The target is a bacterial thioesterase domain-containing protein.
Target sequence: MSSPLGGRLEYDLQKIVEGWGGERQRPEALIVGFHTQGTLPPLYWCCQGRDELLPLVELMGVERPIYAMRSLSQLVKRPQRDNPALAARYVDEILQLQPEGPYYVGGFSEGGRIAHH
Starting antibody Fv, heavy chain (HC) and light chain (LC), each numbered sequentially from 1: VH: EVQLVQSGAEVKKPGESLKISCKGSGYRFDWFSIGWVRQMPGKGLEWMGVIYPEDSYTRYSPSFQGQVTISADKSISTAYLQWSSLKASDTAMYYCAREDDIDLPELDYEDIDVWGKGTTVTVSS VL: QSVLTQPPSASGTPGQRVTISCSGSSSNIGGNYVYWYQQLPGTAPKLFIYRNNQRPSGVPDRFSGSKSGTSASLAISGLRSEDEADYYCAARDSSLEVSVFGTGTKVTVL

In silico complex, binder last:
């Protein structure tokens, strides 16, 4: 099991996604949902920020749930430690939302690797 | 006020051990990494390594791996740089600097660019 | 190897524009933010540019930064005598998980 996120990284990510306005499954969740009552297969989207995310949510329509998370590509100081820890956290949150695949993932290059687990 | 206070100047002989310190105050010490920077007389800045006090995760630049030990005691908000056997070529100014663990552009970070004033180490026979 | 390359010196007369290049690799500048530091003699370095092109409060707007590919540049417009100092670029290196400094550039005001 990957090491947990550092306290600063988790705190900062929570503050960022709180500003995106979506639904969270629990107060500490790092993934936020939009149009969660939609009946189409959900899309898991890793993005750089709110300005990218909100237009996408509007364009995709209310029938497709969108679960969004913050990409840290190129932004972490210790990617050998933090990248696996964040990926494990995102995988855990996705599995709580959707226990079995298939998973439809987009946004960042690291997201494609999550789709095959 | 956010600051890093370094221990005083050192005059040593080759072969002696030395441990210098960097004490942080005015912020959550365990939320930020501490880096050590060497500057030999008349030369440029050299990054030596970094420690994350929260979990003691430590990385060294290749030319310093095995040459020094970086450590921290978060209970007293202090980072250390240590030599087991000094050489004359260790004569330099040594700075500690606080780095953000995360540089996310969505957030504002106060009190960036925090450096100690430096510790002069002189090693002569 | 883990060092960013800068010209050793640059000079100009008061009022001129001086630029300083900084060359790295995909593991540092190519994938990470660039920082620029000014160092006056006998003092700790001072941050002049962060996140490629941002200035901390108190740094004059005649200092600007840019990044393209694996290279970065610091520009000083309207050069003044107080700008005479050593300048260093820096970036995190994702492979090493430590920062690296540039070789340094001494700016001389003629």
Every structure here is modelled, and every verdict on binding rests on a computed estimate of the interface, not on a measurement.

The starting antibody is the first reference. A variant carries the mutation P to R at position 105 of the HC, within the CDR-H3 loop. What does it do to binding?

Prediction: P to R at position 105 is computed to be highly unfavorable, so the starting antibody remains the reference. In the reference, HC P105 sits near target residues R70 and L75 but makes only slight contact with them. With R105 in its place, the model no longer finds a placement it can trust. One likely reason is charge: the mutation brings a positive side chain to a spot beside the target's own positive R70.

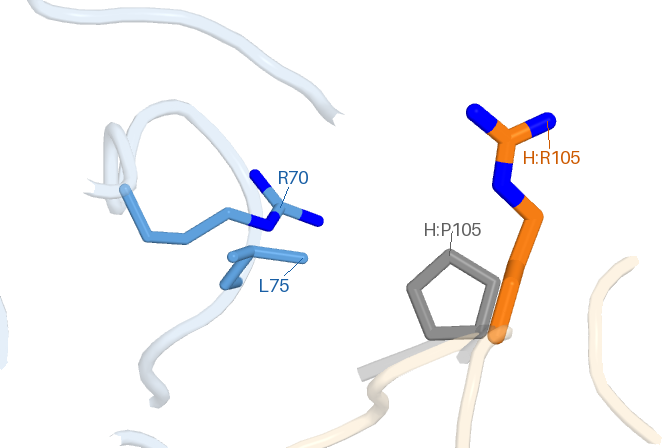
HC P to R at position 105, with the old side chain in gray, the new one in orange and target residues R70 and L75 in blue. In every panel, a dashed line is a polar contact in that particular model; the text goes by what most predictions agree on, which may be fewer bonds.

Next, a variant of the starting antibody has L to F at position 104 of the HC, also in CDR-H3. Is the larger, aromatic side chain a better or a worse fit?

Prediction: L to F at position 104 is predicted to improve binding, and the variant becomes the reference. HC L104 packs against target residues I16, L72 and L75. F104 keeps all three and also reaches L9, D12, L13 and R70. Elsewhere in the loop, HC I102 gains a contact with target R8. The probable reason is size: a bigger nonpolar side chain covers more of a largely nonpolar patch.

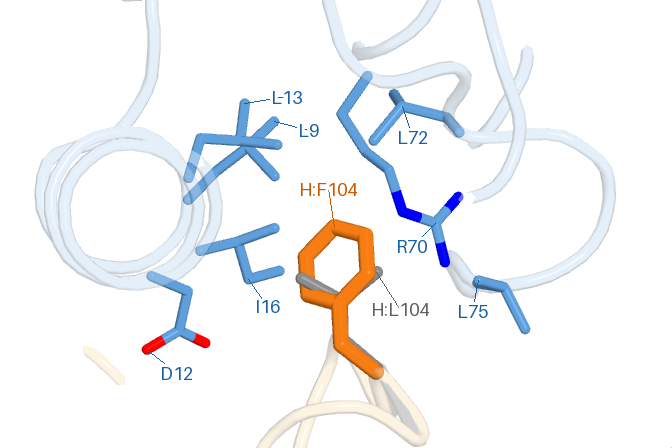
HC L to F at position 104, with target residues L9, D12, L13, I16, R70, L72 and L75.

With F104 now in the reference, a variant adds Y to F at position 52 of the HC, in CDR-H2. The two side chains differ by a single hydroxyl group. Does losing it matter?

Prediction: Y to F at position 52 is predicted to be harmless, with binding about the same, and the reference is kept. HC Y52 packs on target R78, and F52 does too. The aromatic ring seems to be enough for this contact, which would explain why the hydroxyl is not missed.

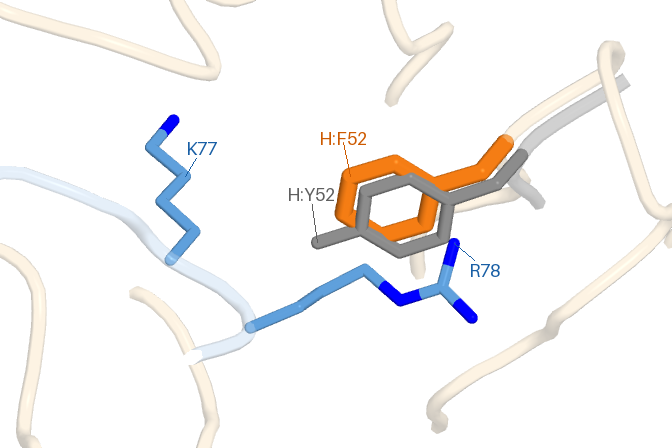
HC Y to F at position 52, with target residues K77 and R78.

Another variant makes two HC mutations at once: W to S at position 31 in CDR-H1, and E to W at position 106 in CDR-H3. How does the pair fare against the reference?

Prediction: together, W to S at position 31 and E to W at position 106 are predicted to destabilize the complex severely, and the reference stands. Before the change, HC W31 packs on target R8 and Y11, while HC E106 packs on I16 and forms a salt bridge with R70. Afterwards the modelled pose is too uncertain to read contacts from. The variant gives up a large aromatic group at one site and a negative charge facing a positive residue at the other. Either loss could plausibly hurt, and this variant cannot separate them.

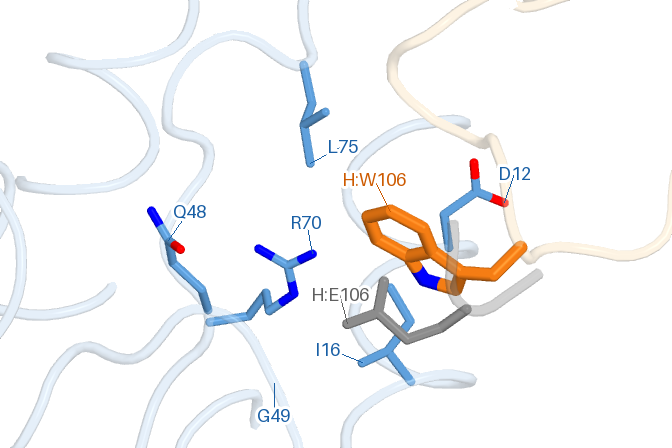
HC E to W at position 106, laid onto the earlier design's pose, with target residues D12, I16, Q48, G49, R70 and L75.

Now the light chain. A variant carries G to I at position 31 of the LC, in CDR-L1, replacing the smallest residue with a bulky nonpolar one. Does the interface notice?

Prediction: G to I at position 31 of the LC is predicted to neither stabilize nor destabilize the complex, so the reference does not change. LC G31 lies close to target Q74 with hardly any contact, and I31 forms no lasting contact at all. The position appears to sit at the edge of the interface, where a change of side chain has little to act on.

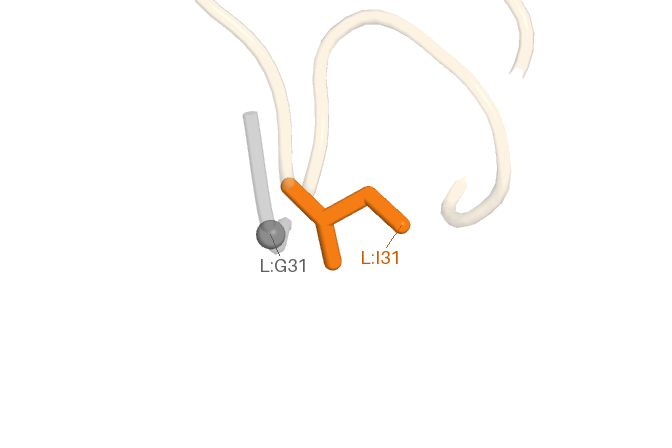
LC G to I at position 31, with no target residue close enough to be drawn.

Staying with the light chain, a variant combines R to W at position 92 with E to D at position 97, both in CDR-L3. Is the pair an advantage or a burden?

Prediction: R to W at position 92 and E to D at position 97 are together predicted to bind more tightly, and both are carried forward in the new reference. LC R92 packs on target K77 and hydrogen-bonds to its backbone. W92 loses that hydrogen bond but still packs on K77. LC E97 only grazes target Q80, and D97 only grazes K77. A reasonable inference is that removing a positive side chain from beside a positive lysine helps, but the two mutations are not tested apart.

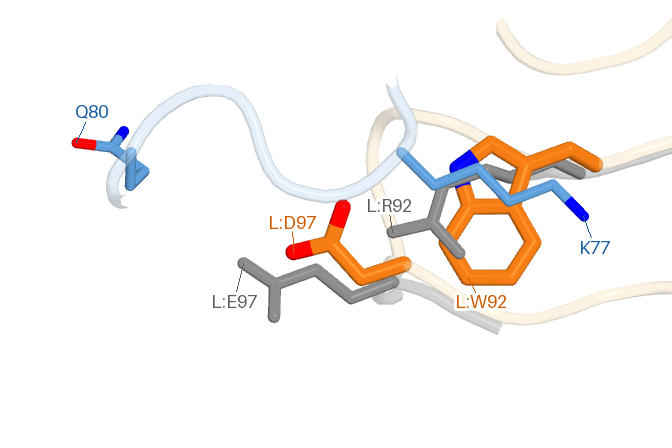
LC R to W at position 92 and LC E to D at position 97, with target residues K77 and Q80.

One more pair spans both chains: D to E at position 101 of the HC, in CDR-H3, and D to G at position 97 of the LC, the position just changed. What happens now?

Prediction: D to E at position 101 of the HC with D to G at position 97 of the LC is predicted to make little difference, and the reference stays. HC D101 has a backbone-to-backbone hydrogen bond with target K77. E101 keeps it and adds a salt bridge with R81, but also comes close to the negatively charged D82. HC E99 gains a salt bridge with K77, while LC G97 loses the faint contact D97 had. The attraction to R81 and the repulsion from D82 may roughly cancel, though the pairing leaves this unsettled.

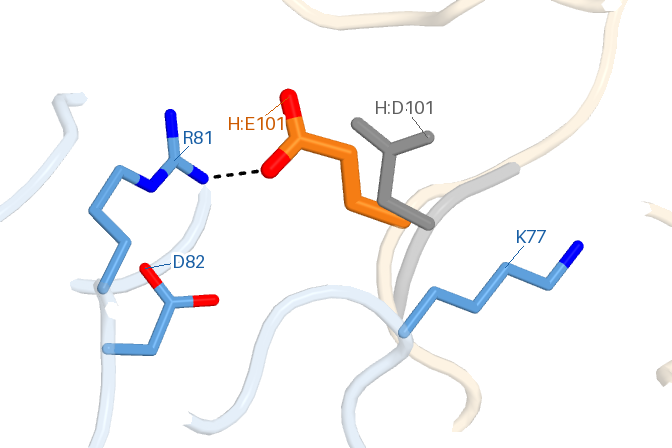
HC D to E at position 101, with target residues K77, R81 and D82.

Return to position 106 of the HC. This variant has E to Q there and nothing else, a swap that nearly preserves size but removes the charge. How much does the charge count?

Prediction: E to Q at position 106 is predicted to impair binding, and the reference keeps its E. HC E106 packs on target I16 and forms a salt bridge with R70; Q106 holds no steady contact with the target. Nearby, HC P105 also stops packing on L75. Because E and Q are so alike in size, the lost negative charge opposite R70 is the likeliest cause.

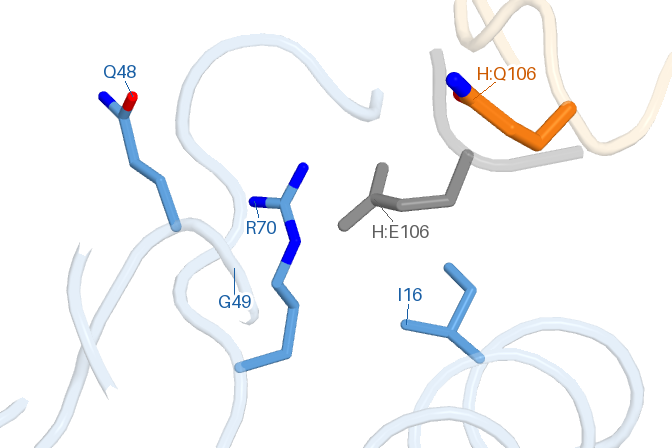
HC E to Q at position 106, with target residues I16, Q48, G49 and R70.

The next variant puts the original residue back at position 104 of the HC, F to L, while the rest of the reference stays. Does F still matter now that the light chain has changed?

Prediction: F to L at position 104 is predicted to be harmful, so F104 is retained. F104 touches target residues L9, D12, L13, I16, R70, L72 and L75, whereas L104 packs only on I16 and L75. HC P105 loses its contact with L75 as well. This mirrors the earlier L to F result, and the same inference fits: the smaller side chain covers less of the patch.

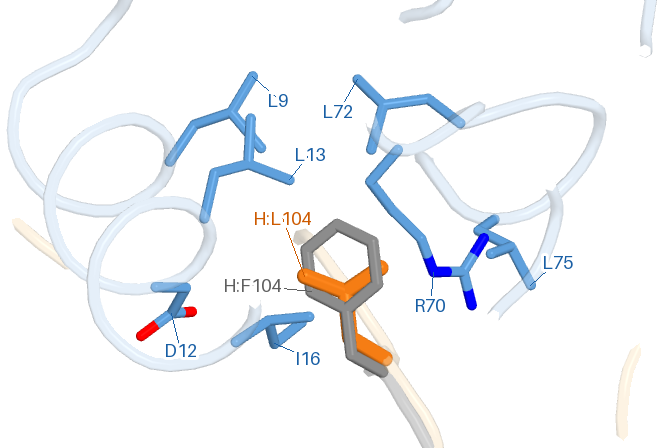
HC F to L at position 104, with target residues L9, D12, L13, I16, R70, L72 and L75.

A further HC pair joins F to P at position 32 in CDR-H1 with D to G at position 103 in CDR-H3. Can the interface absorb both?

Prediction: F to P at position 32 with D to G at position 103 is computed to be unfavorable, and neither mutation is kept. HC F32 packs on target R8, and P32 has no steady contact. HC D103 shares a backbone-to-backbone hydrogen bond with L75, which G103 reduces to a slight touch. Some contacts appear elsewhere, including a salt bridge from HC E99 to K77, but HC E54 loses its salt bridge with R81 and HC D100 its backbone hydrogen bond to K77. Losing the aromatic ring beside R8 may contribute, but the share of each mutation is unknown.

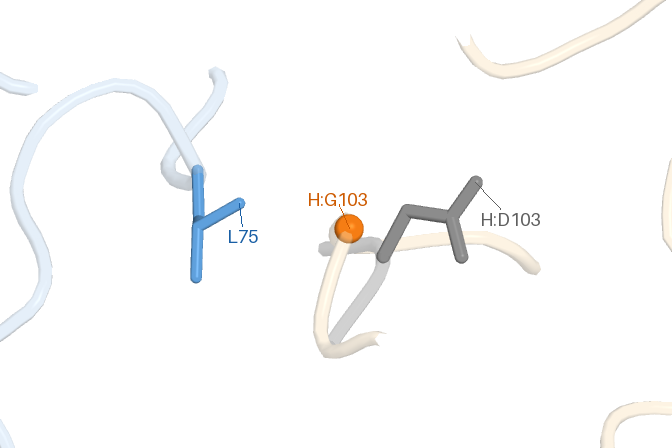
HC D to G at position 103, with target residue L75.

Position 52 of the HC comes up again. Y to F is made there once more, this time with D to E at position 113, near the end of CDR-H3. Is the result the same as before?

Prediction: Y to F at position 52 with D to E at position 113 is predicted to improve binding strongly, and both mutations enter the reference. HC Y52 packs on target R78, and F52 packs on both K77 and R78. Neither D113 nor E113 has a steady contact with the target. HC E99 and D101 gain salt bridges with K77, while HC D100 loses one with R8, and D101 and D103 lose backbone-to-backbone hydrogen bonds. These mixed contact changes do not explain so large a gain. Y to F alone is neutral in an earlier reference, so the credit cannot be assigned to either mutation.

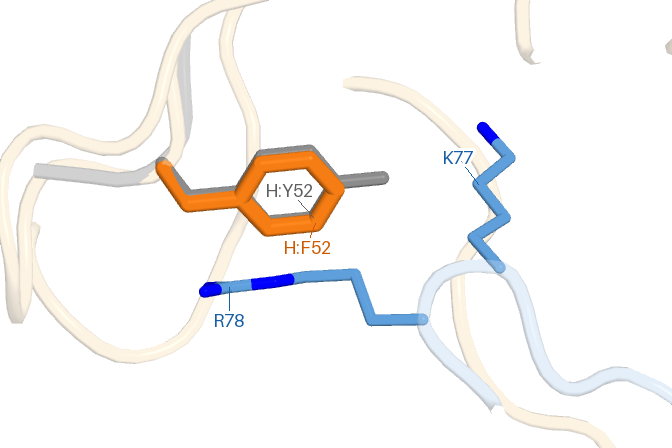
HC Y to F at position 52, with target residues K77 and R78.

In this new reference, a variant tries F to Q at position 104 of the HC, putting a polar side chain where the aromatic one sits. Is it tolerated?

Prediction: F to Q at position 104 is predicted to be severely harmful, and the reference is unchanged. F104 packs on target residues L9, D12, L13, I16, R70, L72 and S73; Q104 reaches only D12, I16 and L75. HC D101 also loses its salt bridge with K77, and D103 its hydrogen bond to the backbone of Q74, though D100 gains a salt bridge with R8. A polar side chain is probably a poor match for the leucines and isoleucine here.

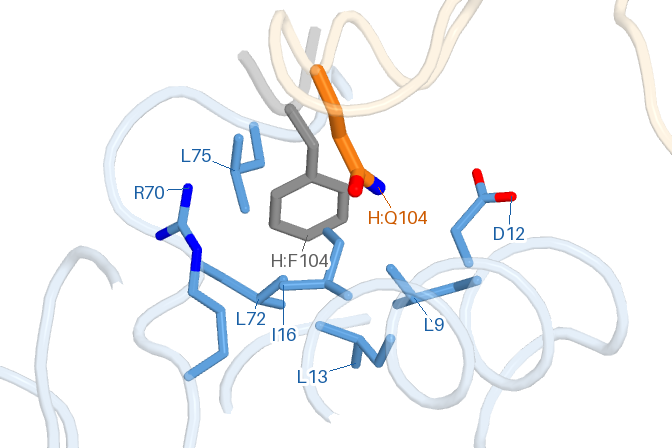
HC F to Q at position 104, with target residues L9, D12, L13, I16, R70, L72 and L75.

What if the ring stays? This variant has F to Y at position 104 of the HC, which adds only a hydroxyl group.

Prediction: F to Y at position 104 is predicted to bind much more weakly, so F104 stays in the reference. Y104 still packs on target residues L9, L13, I16, R70 and L72, but loses D12 and S73. HC I102 also lets go of R8, and HC D100 loses its backbone hydrogen bond to K77. With size and aromaticity nearly unchanged, the added polar group is the natural suspect in a mostly nonpolar setting.

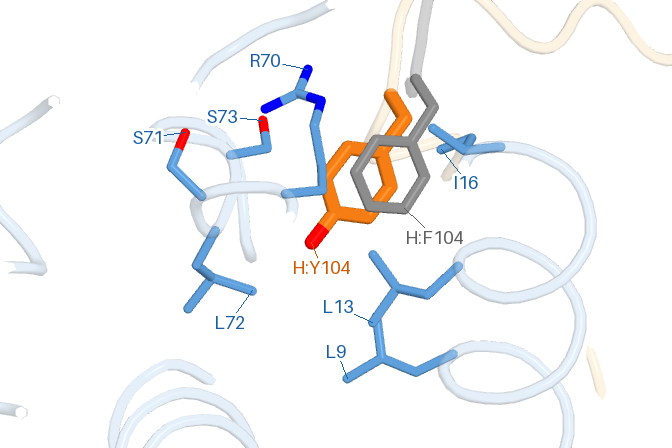
HC F to Y at position 104, with target residues L9, L13, I16, R70, S71, L72 and S73.

Position 101 of the HC returns with D to N, which keeps the size of the side chain but not its charge. Does the complex hold up?

Prediction: D to N at position 101 is predicted to destabilize the complex badly, and D101 is kept. HC D101 forms a salt bridge with target K77. N101 cannot, although it hydrogen-bonds to R8 and shares a backbone-to-backbone hydrogen bond with K77. HC D103 also loses its contacts with Q74. The missing negative charge beside K77 is a plausible cause, and the new hydrogen bonds evidently do not make up for it in the prediction.

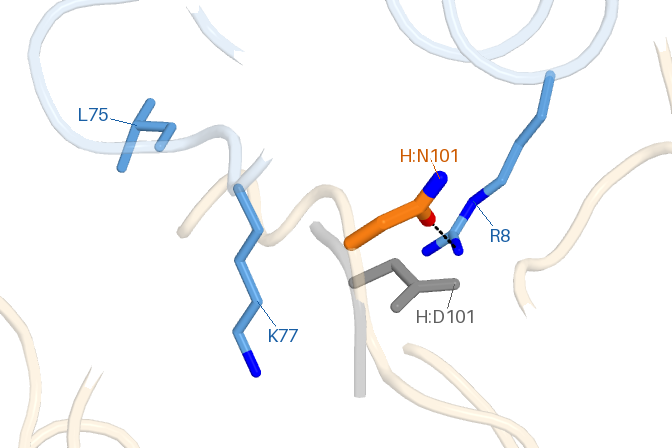
HC D to N at position 101, with target residues R8, L75 and K77.

Finally, two more CDR-H3 mutations come together: E to Y at position 99 and L to M at position 107 of the HC. Where does this leave binding?

Prediction: E to Y at position 99 with L to M at position 107 is computed to be very unfavorable, and the reference holds. HC E99 makes a salt bridge with target K77, which Y99 replaces with a marginal contact. HC L107 packs on D12 and I16, and M107 keeps both while adding K15. HC W31 and F52 each lose a contact too, with G7 and K77 respectively. The lost charge at position 99 is a likely contributor, but the variant does not isolate it.

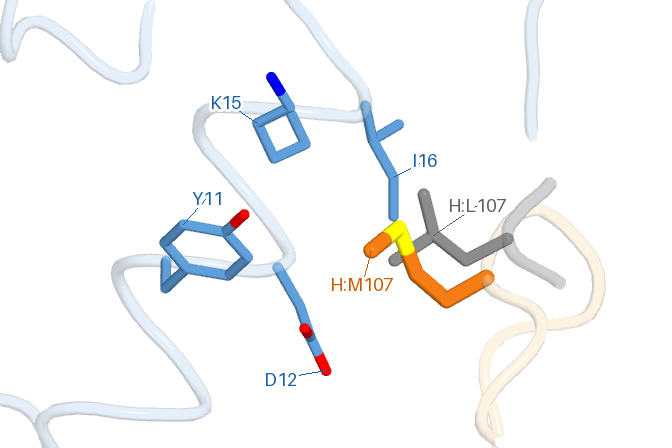
HC L to M at position 107, with target residues Y11, D12, K15 and I16.

The best design overall is therefore the last reference, predicted to bind far more tightly than the starting antibody. It carries Y to F at position 52, L to F at position 104 and D to E at position 113 in the HC, and R to W at position 92 and E to D at position 97 in the LC.
Final antibody, HC and LC: VH: EVQLVQSGAEVKKPGESLKISCKGSGYRFDWFSIGWVRQMPGKGLEWMGVIFPEDSYTRYSPSFQGQVTISADKSISTAYLQWSSLKASDTAMYYCAREDDIDFPELDYEDIEVWGKGTTVTVSS VL: QSVLTQPPSASGTPGQRVTISCSGSSSNIGGNYVYWYQQLPGTAPKLFIYRNNQRPSGVPDRFSGSKSGTSASLAISGLRSEDEADYYCAAWDSSLDVSVFGTGTKVTVL

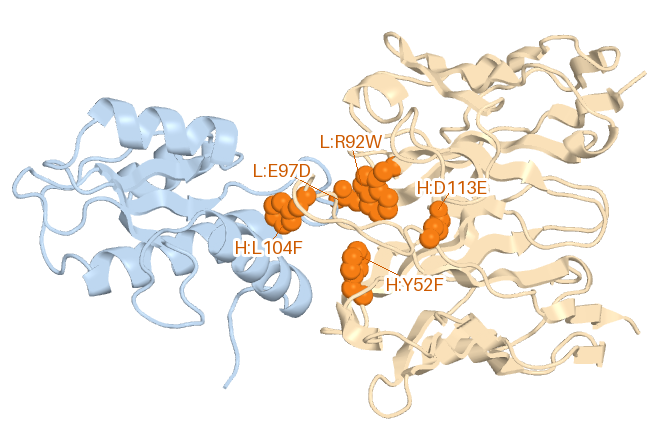
The whole final complex, with the target in pale blue, the antibody in pale orange and the side chains that differ from the start as orange spheres.

What does this target want from a binder? Above all, the predictions favor a large, purely nonpolar aromatic side chain at HC position 104, set against target residues L9, L13, I16 and L72. F is preferred there to L, Q and Y, so both lost bulk and added polarity are best avoided. Around that center the target is rich in positive charge, and the predictions favor negative side chains facing it: E at HC position 106 for R70, and an acid at HC position 101 near K77, where N fares badly but E, tested with a light-chain change, does not. E at HC position 99 probably belongs to the same pattern, though it is tested only in a pair. Extra positive charge looks risky, as R at HC position 105 suggests. At HC position 52 an aromatic ring suits R78, and F is at least as acceptable as Y; the large gain seen with E113 remains unexplained. W31, F32 and D103 of the HC also touch the target, but their mutations are tested only in pairs, so keeping them is the cautious choice. The light chain seems to matter less at position 31, while W92 with D97 is favored as a pair, without showing which of the two helps.